Nanobody mutations against an acylphosphatase-like protein

The target is an acylphosphatase-like domain-containing protein from Rhodobacterales.

Target sequence: MQMAASEATEHFRITGDVGAAGFAAWITRHARKLGLRGAVLAQDAGQIDVIASGPPDLLDALSLGCSLGPQEVWVEKIERTPATALRVNDFSSMPA

Starting nanobody, numbered sequentially rather than by an antibody scheme: EVQLVESGGGLVQAGGSLRLSCVASGIDLSINIMAWYRQPPGNERDWVATIFDDFIAYADSVKGRFTVSRDNAKNTLYLQMNSLEPEDTATYYCWDYNSRIWGQGTLVTVSS

Folding the sequences together gives this model.
């Protein structure tokens, strides 16, 4: 019996001092290590938006990872909301 | 094969409006993450807006002036640009997050 690892898709709105150029790539690397699908959708100095699909436990792990972040950023808050299921095979970053 | 073709650019006076189109083939825009970017002359590409399903986000520099929309029946992404400023002069590109394909771009020139 395989317990279906139910997939969820969530939008993560990450606010704080989060505009460091490397943060989007950092998020992408960590999401890929977790096996999540999705993308970094947008990044400004105070906000980065991520959409991610996968098992809820792994989405929790991504949220925790982002809240700790690399030393160049300071995450104040992460808001998670349900979102439409993705049809992507990997995790994308914003173009270079 | 994925192709994106931008159109609608041109010369416009400051304060004016333009609507850009990005016609897609080889993908279904209704389910993809799509974005508009722009490249000012002599500069790097800047993010303008992203749309995915009900999620829409804009760069601070264009909020309130630009609106992204799509027509799923025509598989076309739009960028309505109002209250244009000379600083909006750039080549505008649409981009598909899934395939990582750019369009060829459409030039917008805003004269003062």
């Amino acid at each position: 019996m395989q317990m279906a690892a139910s997939e969820a898709t969530e939008h993560f709105r990450i606010t704080g001092d989060v505009g460091a150029a490397g943060f989007a790539a950092w998020i992408t690397r960590h999401a890929r290590k977790l096996g999540l699908r999705g993308a970094v959708l947008a990044q400004d100095a105070g906000q980065i938006d991520v959409i991610a699909s996968g098992p809820p436990d792994l989405l929790d792990a991504l949220s925790l990872g982002c809240s700790l972040g690399p030393q160049e950023v300071w995450v104040e808050k992460i808001e998670r909301t349900p979102a439409t299921a993705l049809r992507v095979n990997d995790f994308s970053s914003m173009p270079a | 094969e994925v192709q994106l073709v931008e159109s609608g650019g041109g010369l416009v006076q400051a304060g004016g409006s333009l609507r850009l189109s990005c016609v897609a083939s080889g993908i279904d825009l209704s389910i993809n993450i799509m974005a508009w970017y722009r490249q000012p002359p002599g500069n790097e590409r800047d993010w303008v807006a992203t749309i995915f399903d009900d999620f829409i986000a804009y760069a601070d520099s264009v909020k309130g002036r630009f609106t992204v929309s799509r027509d799923n029946a025509k598989n076309t992404l739009y960028l309505q640009m109002n209250s244009l400023e000379p600083e909006d002069t750039a080549t505008y590109y649409c981009w598909d997050y899934n395939s990582r394909i750019w369009g060829q771009g459409t030039l917008v020139t805003v004269s003062s």

All structures and binding effects here are computed predictions, not experimental findings.

Problem 1. The binder's isoleucine 31 goes to glutamine, isoleucine 33 to methionine and tyrosine 58 to arginine. Ile31 rests against target Arg87, Ile33 against target Leu41 and Leu86, and Tyr58 has no lasting contact. Is this variant predicted to enhance binding?

Solution. No, predicted binding is reduced. Met33 keeps both leucine contacts, but Gln31 only grazes Arg87, and binder Asn98 leaves target Val88. Looser packing along this target loop may be responsible.

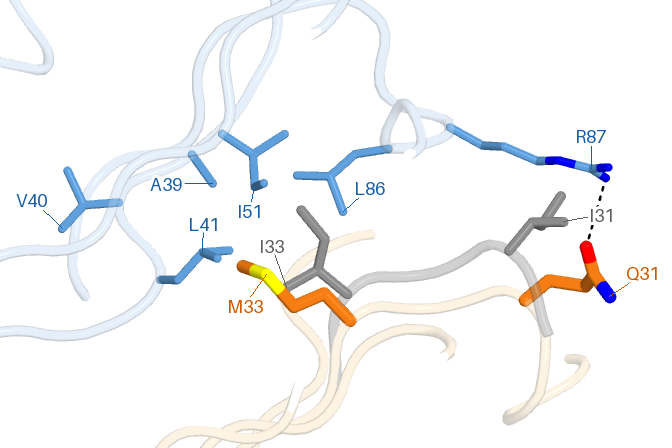
Isoleucine 33 to methionine and isoleucine 31 to glutamine near target Leu41, Leu86 and Arg87, with old side chains gray, new ones orange and target residues blue. The close-ups each come from a single predicted structure, whose polar contacts are dashed; the text counts only contacts that most of the models share.

Problem 2. In CDR2, aspartate 53 goes to glutamine and phenylalanine 55 to asparagine. Asp53 hydrogen-bonds to target Thr84, while Phe55 covers target His11, Leu41 and Asp49. Do these mutations leave predicted binding intact?

Solution. No, they impair it severely, and the model cannot place the variant reliably. Replacing a broad ring with a small amide, while lengthening a hydrogen-bonding side chain, plausibly loosens the loop's hold.

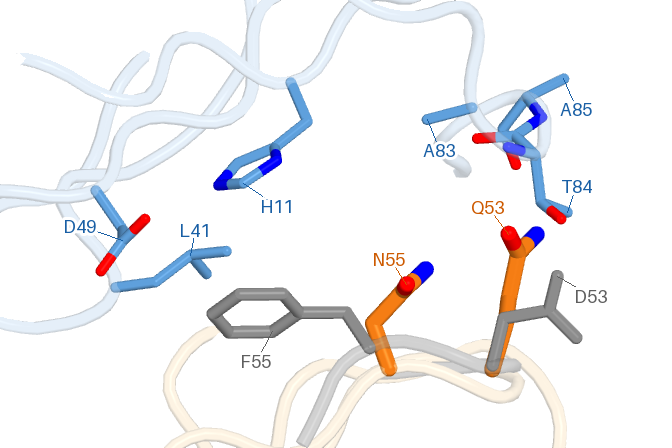
Phenylalanine 55 to asparagine and aspartate 53 to glutamine, overlaid on the earlier pose near target His11, Leu41, Asp49 and Thr84.

Problem 3. Isoleucine 31, which touches target Arg87, becomes alanine. Arginine 100, close to the like charge of target Arg32, becomes glutamine. Is the variant predicted to bind more tightly than the parent sequence, the best design so far?

Solution. No, predicted binding is essentially unchanged, so the parent stays. Ala31 loses the contact, and Gln100 brushes target Ser92 and Ser93. Either both changes matter little, or relief of repulsion offsets lost packing.

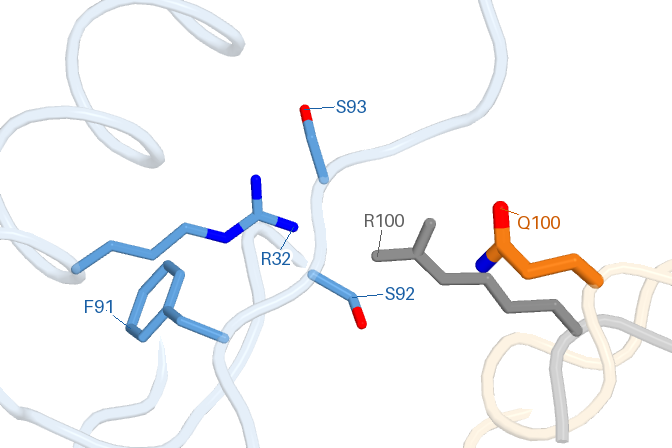
Arginine 100 to glutamine near target Arg32, Ser92 and Ser93.

Problem 4. Phenylalanine 55, over target His11, Leu41 and Asp49, becomes leucine. Tyrosine 97 in CDR3, which contacts target Ala39 and Leu41 and hydrogen-bonds to Leu41's backbone and Ser92, becomes arginine. Comment on whether this favours predicted binding.

Solution. It disfavours predicted binding, and no dependable pose emerges. Two aromatic rings disappear together, and a charge at 97 probably suits the nonpolar Ala39 and Leu41 side chains poorly.

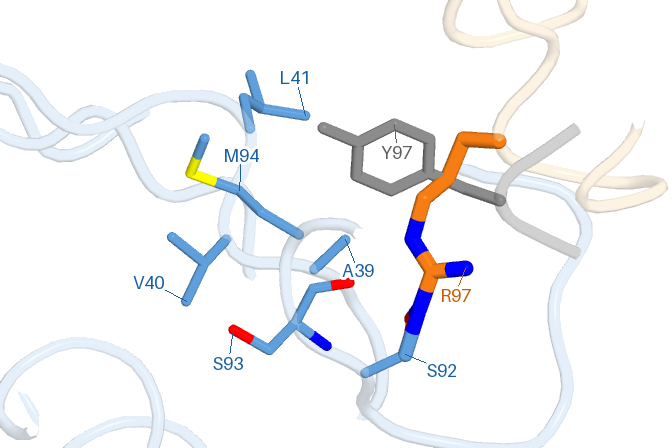
Tyrosine 97 to arginine near target Ala39, Leu41 and Ser92.

Problem 5. This round changes isoleucine 31 to tryptophan, phenylalanine 52 to asparagine and phenylalanine 55 to serine. Ile31 meets target Arg87; Phe52 lies against target Ile51, Thr84 and Leu86; Phe55 covers target His11, Leu41 and Asp49. Does the variant enhance modelled binding?

Solution. No, it reduces modelled binding, and its placement is uncertain. Small polar side chains likely leave the hydrophobic surface beneath CDR2 poorly covered, although Trp31 may contribute.

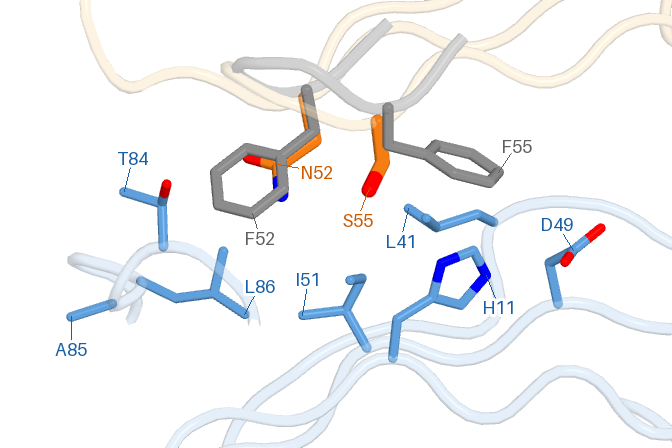
Phenylalanine 52 to asparagine and phenylalanine 55 to serine near target His11, Leu41, Ile51 and Leu86.

Problem 6. The same rings, lying over target Ile51 and Leu41 respectively, change again: phenylalanine 52 to tyrosine and phenylalanine 55 to histidine. Is predicted binding left intact?

Solution. No, it is impaired. Tyr52 keeps target Ile51 and Leu86 and hydrogen-bonds to the backbone of Thr84 and Ala85. His55 touches target His11 and Ala83 but not Leu41 or Asp49, and binder Asn98 loses its backbone bond to target Arg87. The new hydrogen bonds apparently fail to repay these losses.

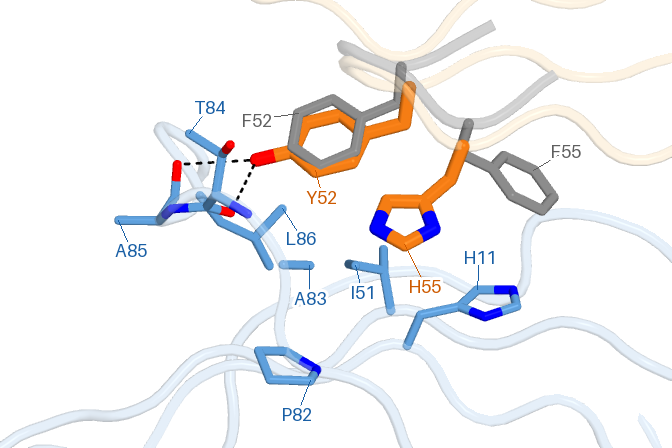
Phenylalanine 52 to tyrosine and phenylalanine 55 to histidine near target His11, Ile51, Thr84 and Ala85.

Problem 7. Leucine 29, in CDR1 and clear of the target, becomes serine. Tyrosine 97, against target Ala39 and Leu41 and bonded to Leu41's backbone and Ser92, becomes tryptophan. Is the variant expected to bind more tightly than the parent sequence?

Solution. Yes, it is predicted to bind more tightly and becomes the parent sequence. Trp97 gives up the hydrogen bonds but spans target Ala39, Leu41, Leu86, Met94 and Pro95, while binder Ile31, Trp47 and Thr50 shed some packing. The larger ring plausibly fills this hydrophobic patch better, though an indirect contribution from Ser29, which makes no contact, cannot be excluded.

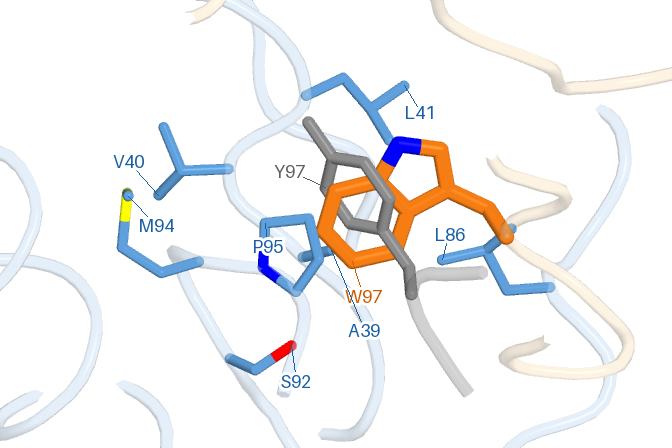
Tyrosine 97 to tryptophan among target Ala39, Leu41, Leu86, Met94 and Pro95.

Problem 8. The mutations are phenylalanine 52 to arginine, phenylalanine 55 to methionine and arginine 100 to tyrosine. Phe52 now covers target His11, Leu41, Asp49 and Ile51, and Phe55 target His11, Arg13 and Asp49. Arg100 contacts target Val88 and Ser92 and forms a salt bridge with Asp90. Comment on whether this favours predicted binding.

Solution. It strongly disfavours predicted binding, leaving no trustworthy pose. Losing both rings and a salt bridge probably removes too much support at once.

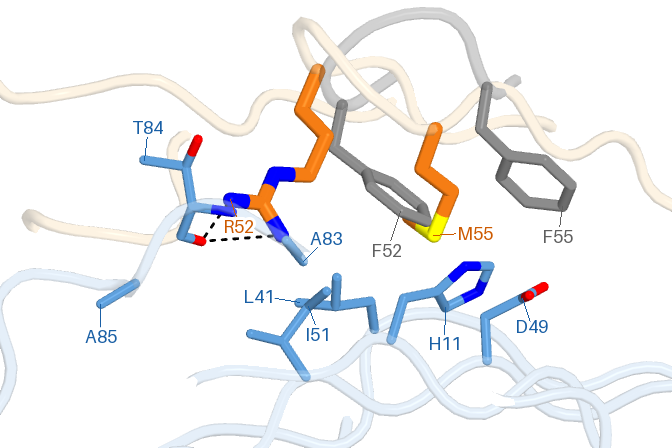
Phenylalanine 52 to arginine and phenylalanine 55 to methionine near target His11, Leu41, Asp49 and Ile51.

Problem 9. Threonine 50 goes to alanine, phenylalanine 55 to methionine and arginine 100 to valine. Thr50 hydrogen-bonds to the backbone of target Leu41, Phe55 sits on target His11, Arg13 and Asp49, and Arg100 pairs with target Asp90. Does this variant enhance predicted binding?

Solution. No, it reduces it sharply, and the docking is unreliable. Alanine lacks the hydroxyl and valine the charge for those polar links. Both this round and the previous one replace Phe55 and Arg100, casting suspicion on that pair without separating them.

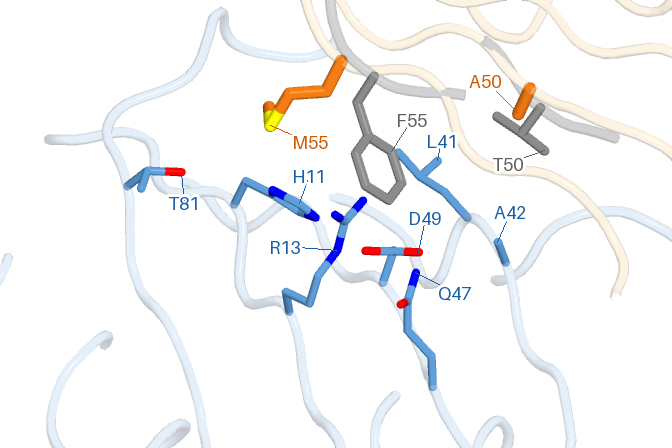
Phenylalanine 55 to methionine and threonine 50 to alanine near target His11, Arg13, Leu41 and Asp49.

Problem 10. This round changes asparagine 32 to leucine, alanine 57 to valine and serine 99 to lysine. Asn32 grazes target Thr84, Ala57 grazes target Ala42 and Asp49, and Ser99 has no regular partner. Is modelled binding left intact?

Solution. Yes, and modelled binding improves greatly, making this the parent sequence. Leu32 brushes target Arg87, Val57 lightly meets target Arg13, Ala42, Gln47 and Asp49, and Lys99 remains free. Such faint contacts do not explain the gain, and no single mutation can be credited.

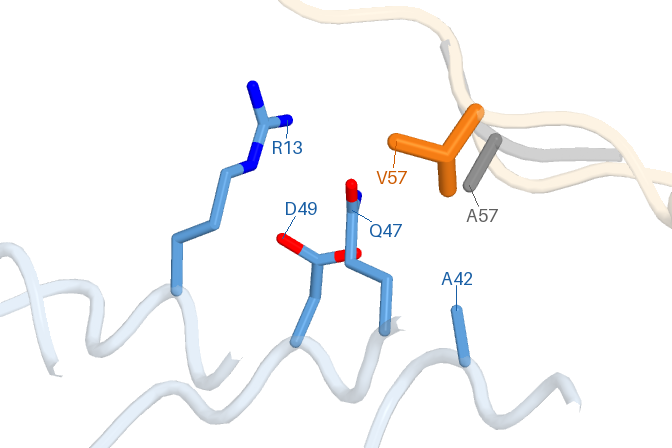
Alanine 57 to valine near target Arg13, Ala42, Gln47 and Asp49.

Problem 11. The mutations are aspartate 28 to threonine, aspartate 54 to glycine and asparagine 98 to serine. Asp28 now forms a salt bridge with target Arg87, Asn98 leans on that arginine and hydrogen-bonds to its backbone, and Asp54 is uninvolved. Is the variant predicted to bind more tightly than the parent sequence?

Solution. No; predicted binding is much weaker. Thr28 and Gly54 make no lasting contact, and Ser98 only skims target Leu86 and Val88. Releasing both holds on Arg87 is the likely cause, despite added packing by binder Asp53 and Trp97.

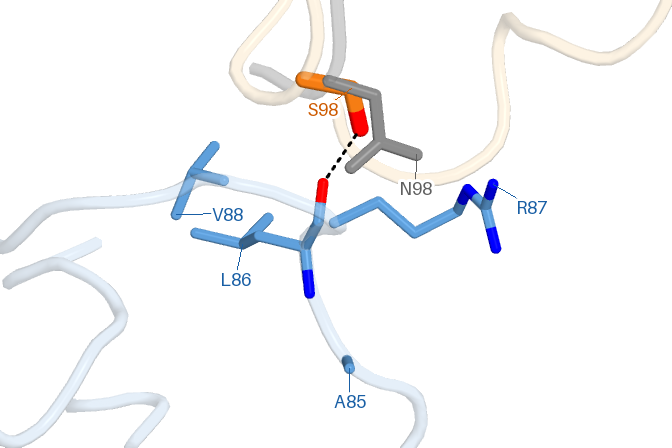
Asparagine 98 to serine beside target Leu86, Arg87 and Val88.

Problem 12. Leucine 32 goes to phenylalanine, tyrosine 58 to glutamine and asparagine 98 to histidine. Leu32 brushes target Arg87, Tyr58 brushes target Asp44, and Asn98 bonds to Arg87's backbone. Comment on whether this favours computed binding.

Solution. It heavily disfavours computed binding. Phe32 loses contact, Gln58 still grazes Asp44, and His98 rests against target Leu86 and Arg87 without the hydrogen bond. Binder Asp28 also loses its salt bridge, again suggesting that the polar links to Arg87 matter.

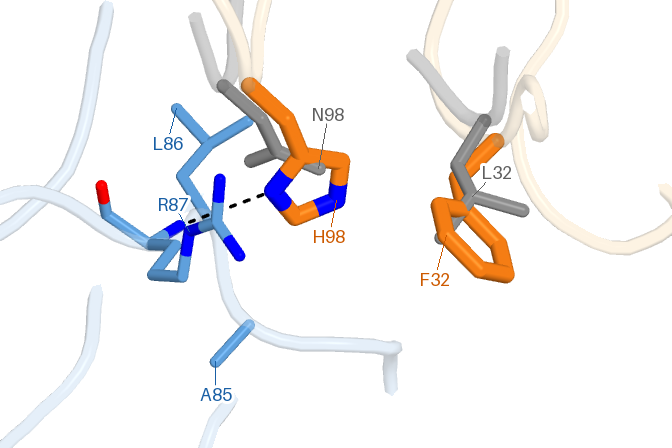
Asparagine 98 to histidine and leucine 32 to phenylalanine near target Leu86 and Arg87.

Problem 13. Isoleucine 33, against target Leu41 and Leu86, becomes asparagine. Asparagine 98, bonded to the backbone of target Arg87, becomes serine. Does the variant enhance predicted binding?

Solution. No, predicted binding falls. The binder shifts position: Asn33 merely skims target Val88, Ser98 is disengaged, and the Asp28 salt bridge breaks. A polar amide probably fits badly against two leucines, though Ser98 may share the blame.

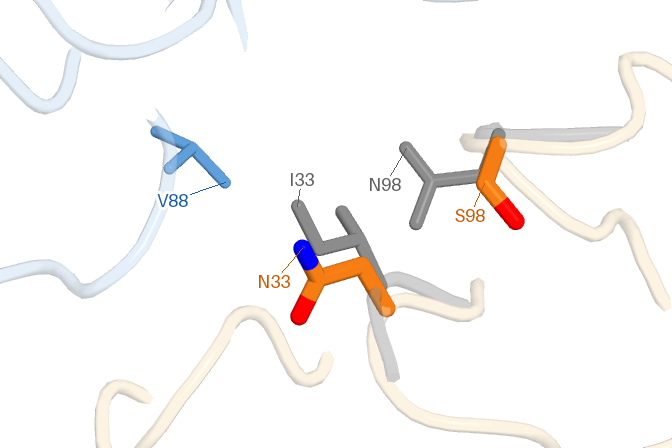
Isoleucine 33 to asparagine and asparagine 98 to serine near target Val88, with the old binder overlaid on the new pose.

Problem 14. Aspartate 28, paired with target Arg87, becomes threonine, and methionine 34, which does not engage the target, becomes alanine. Do these mutations leave predicted binding intact?

Solution. No, they impair it greatly. Neither new residue holds the target, and binder Ile33, Asp60 and Arg100 lose contacts with target Leu41, Asp44 and Asp90 respectively. Threonine cannot replace the charge, and shrinking Met34, typically a core residue, may also unsettle the nanobody.

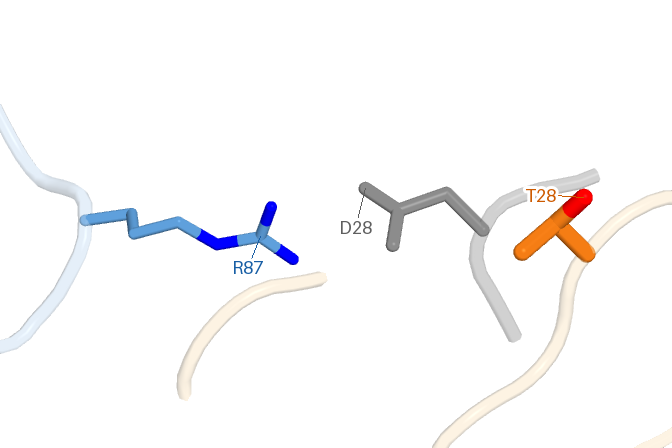
Aspartate 28 to threonine beside target Arg87.

Problem 15. Aspartate 54, free of the target, becomes glycine, and asparagine 98, bonded to the backbone of target Arg87, becomes serine. Is this variant expected to bind more tightly than the parent sequence?

Solution. No; predicted binding is weaker. Gly54 remains free, and Ser98, probably too short for the hydrogen bond, only brushes target Leu86, Arg87 and Val88. Round 11 differs only by also replacing Asp28 and fares worse still, supporting a role for its salt bridge.

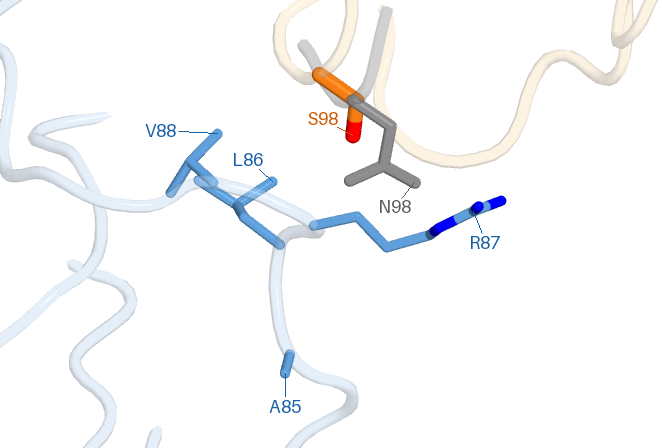
Asparagine 98 to serine near target Leu86, Arg87 and Val88.

Problem 16. Phenylalanine 52, over target His11, Leu41, Asp49 and Ile51, becomes methionine. Asparagine 98, bonded to the backbone of target Arg87, becomes phenylalanine. Comment on whether this favours predicted binding.

Solution. It markedly disfavours predicted binding. Met52 retains only Leu41 and Ile51, Phe98 lies against target Leu86 and Arg87 without hydrogen bonding, and binder Asp53 loses its bond to target Thr84's backbone. Contacts gained elsewhere apparently cannot compensate.

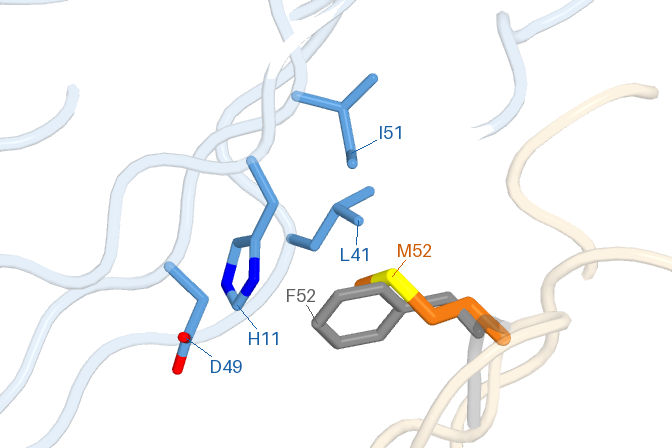
Phenylalanine 52 to methionine near target His11, Leu41, Asp49 and Ile51.

The best design comes from round 10 and carries Ser29, Leu32, Val57, Trp97 and Lys99. It is predicted to bind far better than the start, with moderate confidence in the modelled interface.

Its sequence: EVQLVESGGGLVQAGGSLRLSCVASGIDSSILIMAWYRQPPGNERDWVATIFDDFIVYADSVKGRFTVSRDNAKNTLYLQMNSLEPEDTATYYCWDWNKRIWGQGTLVTVSS

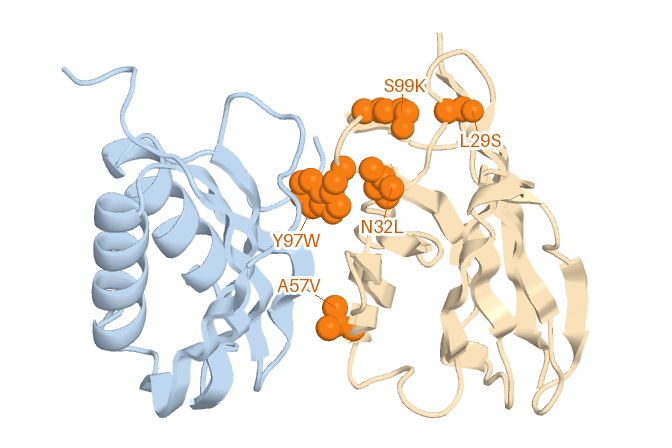
The whole complex, with the target pale blue, the binder pale orange and side chains that differ from the start as orange spheres.

The predictions favour hydrophobic cover around target Leu41, Ile51, Leu86 and Pro95: tryptophan at binder position 97, isoleucine at 33, and phenylalanines at 52 and 55, the latter resting on target His11 and Arg13. Binder Tyr37, Trp95 and Trp102 surround Pro95 and Trp47 meets target residues 42 to 44, though none of these is varied.

Around that centre, the predictions favour specific polar partners: binder Asp28 and Asn98 for target Arg87, Arg100 for Asp90, Asp53 for Thr84, and Thr50 for Leu41's backbone. They disfavour variants that replace either CDR2 phenylalanine, put a polar residue at 33 or a charge at 97, or surrender the links to Arg87. Because mutations come in groups, these preferences are mostly inferences from combinations.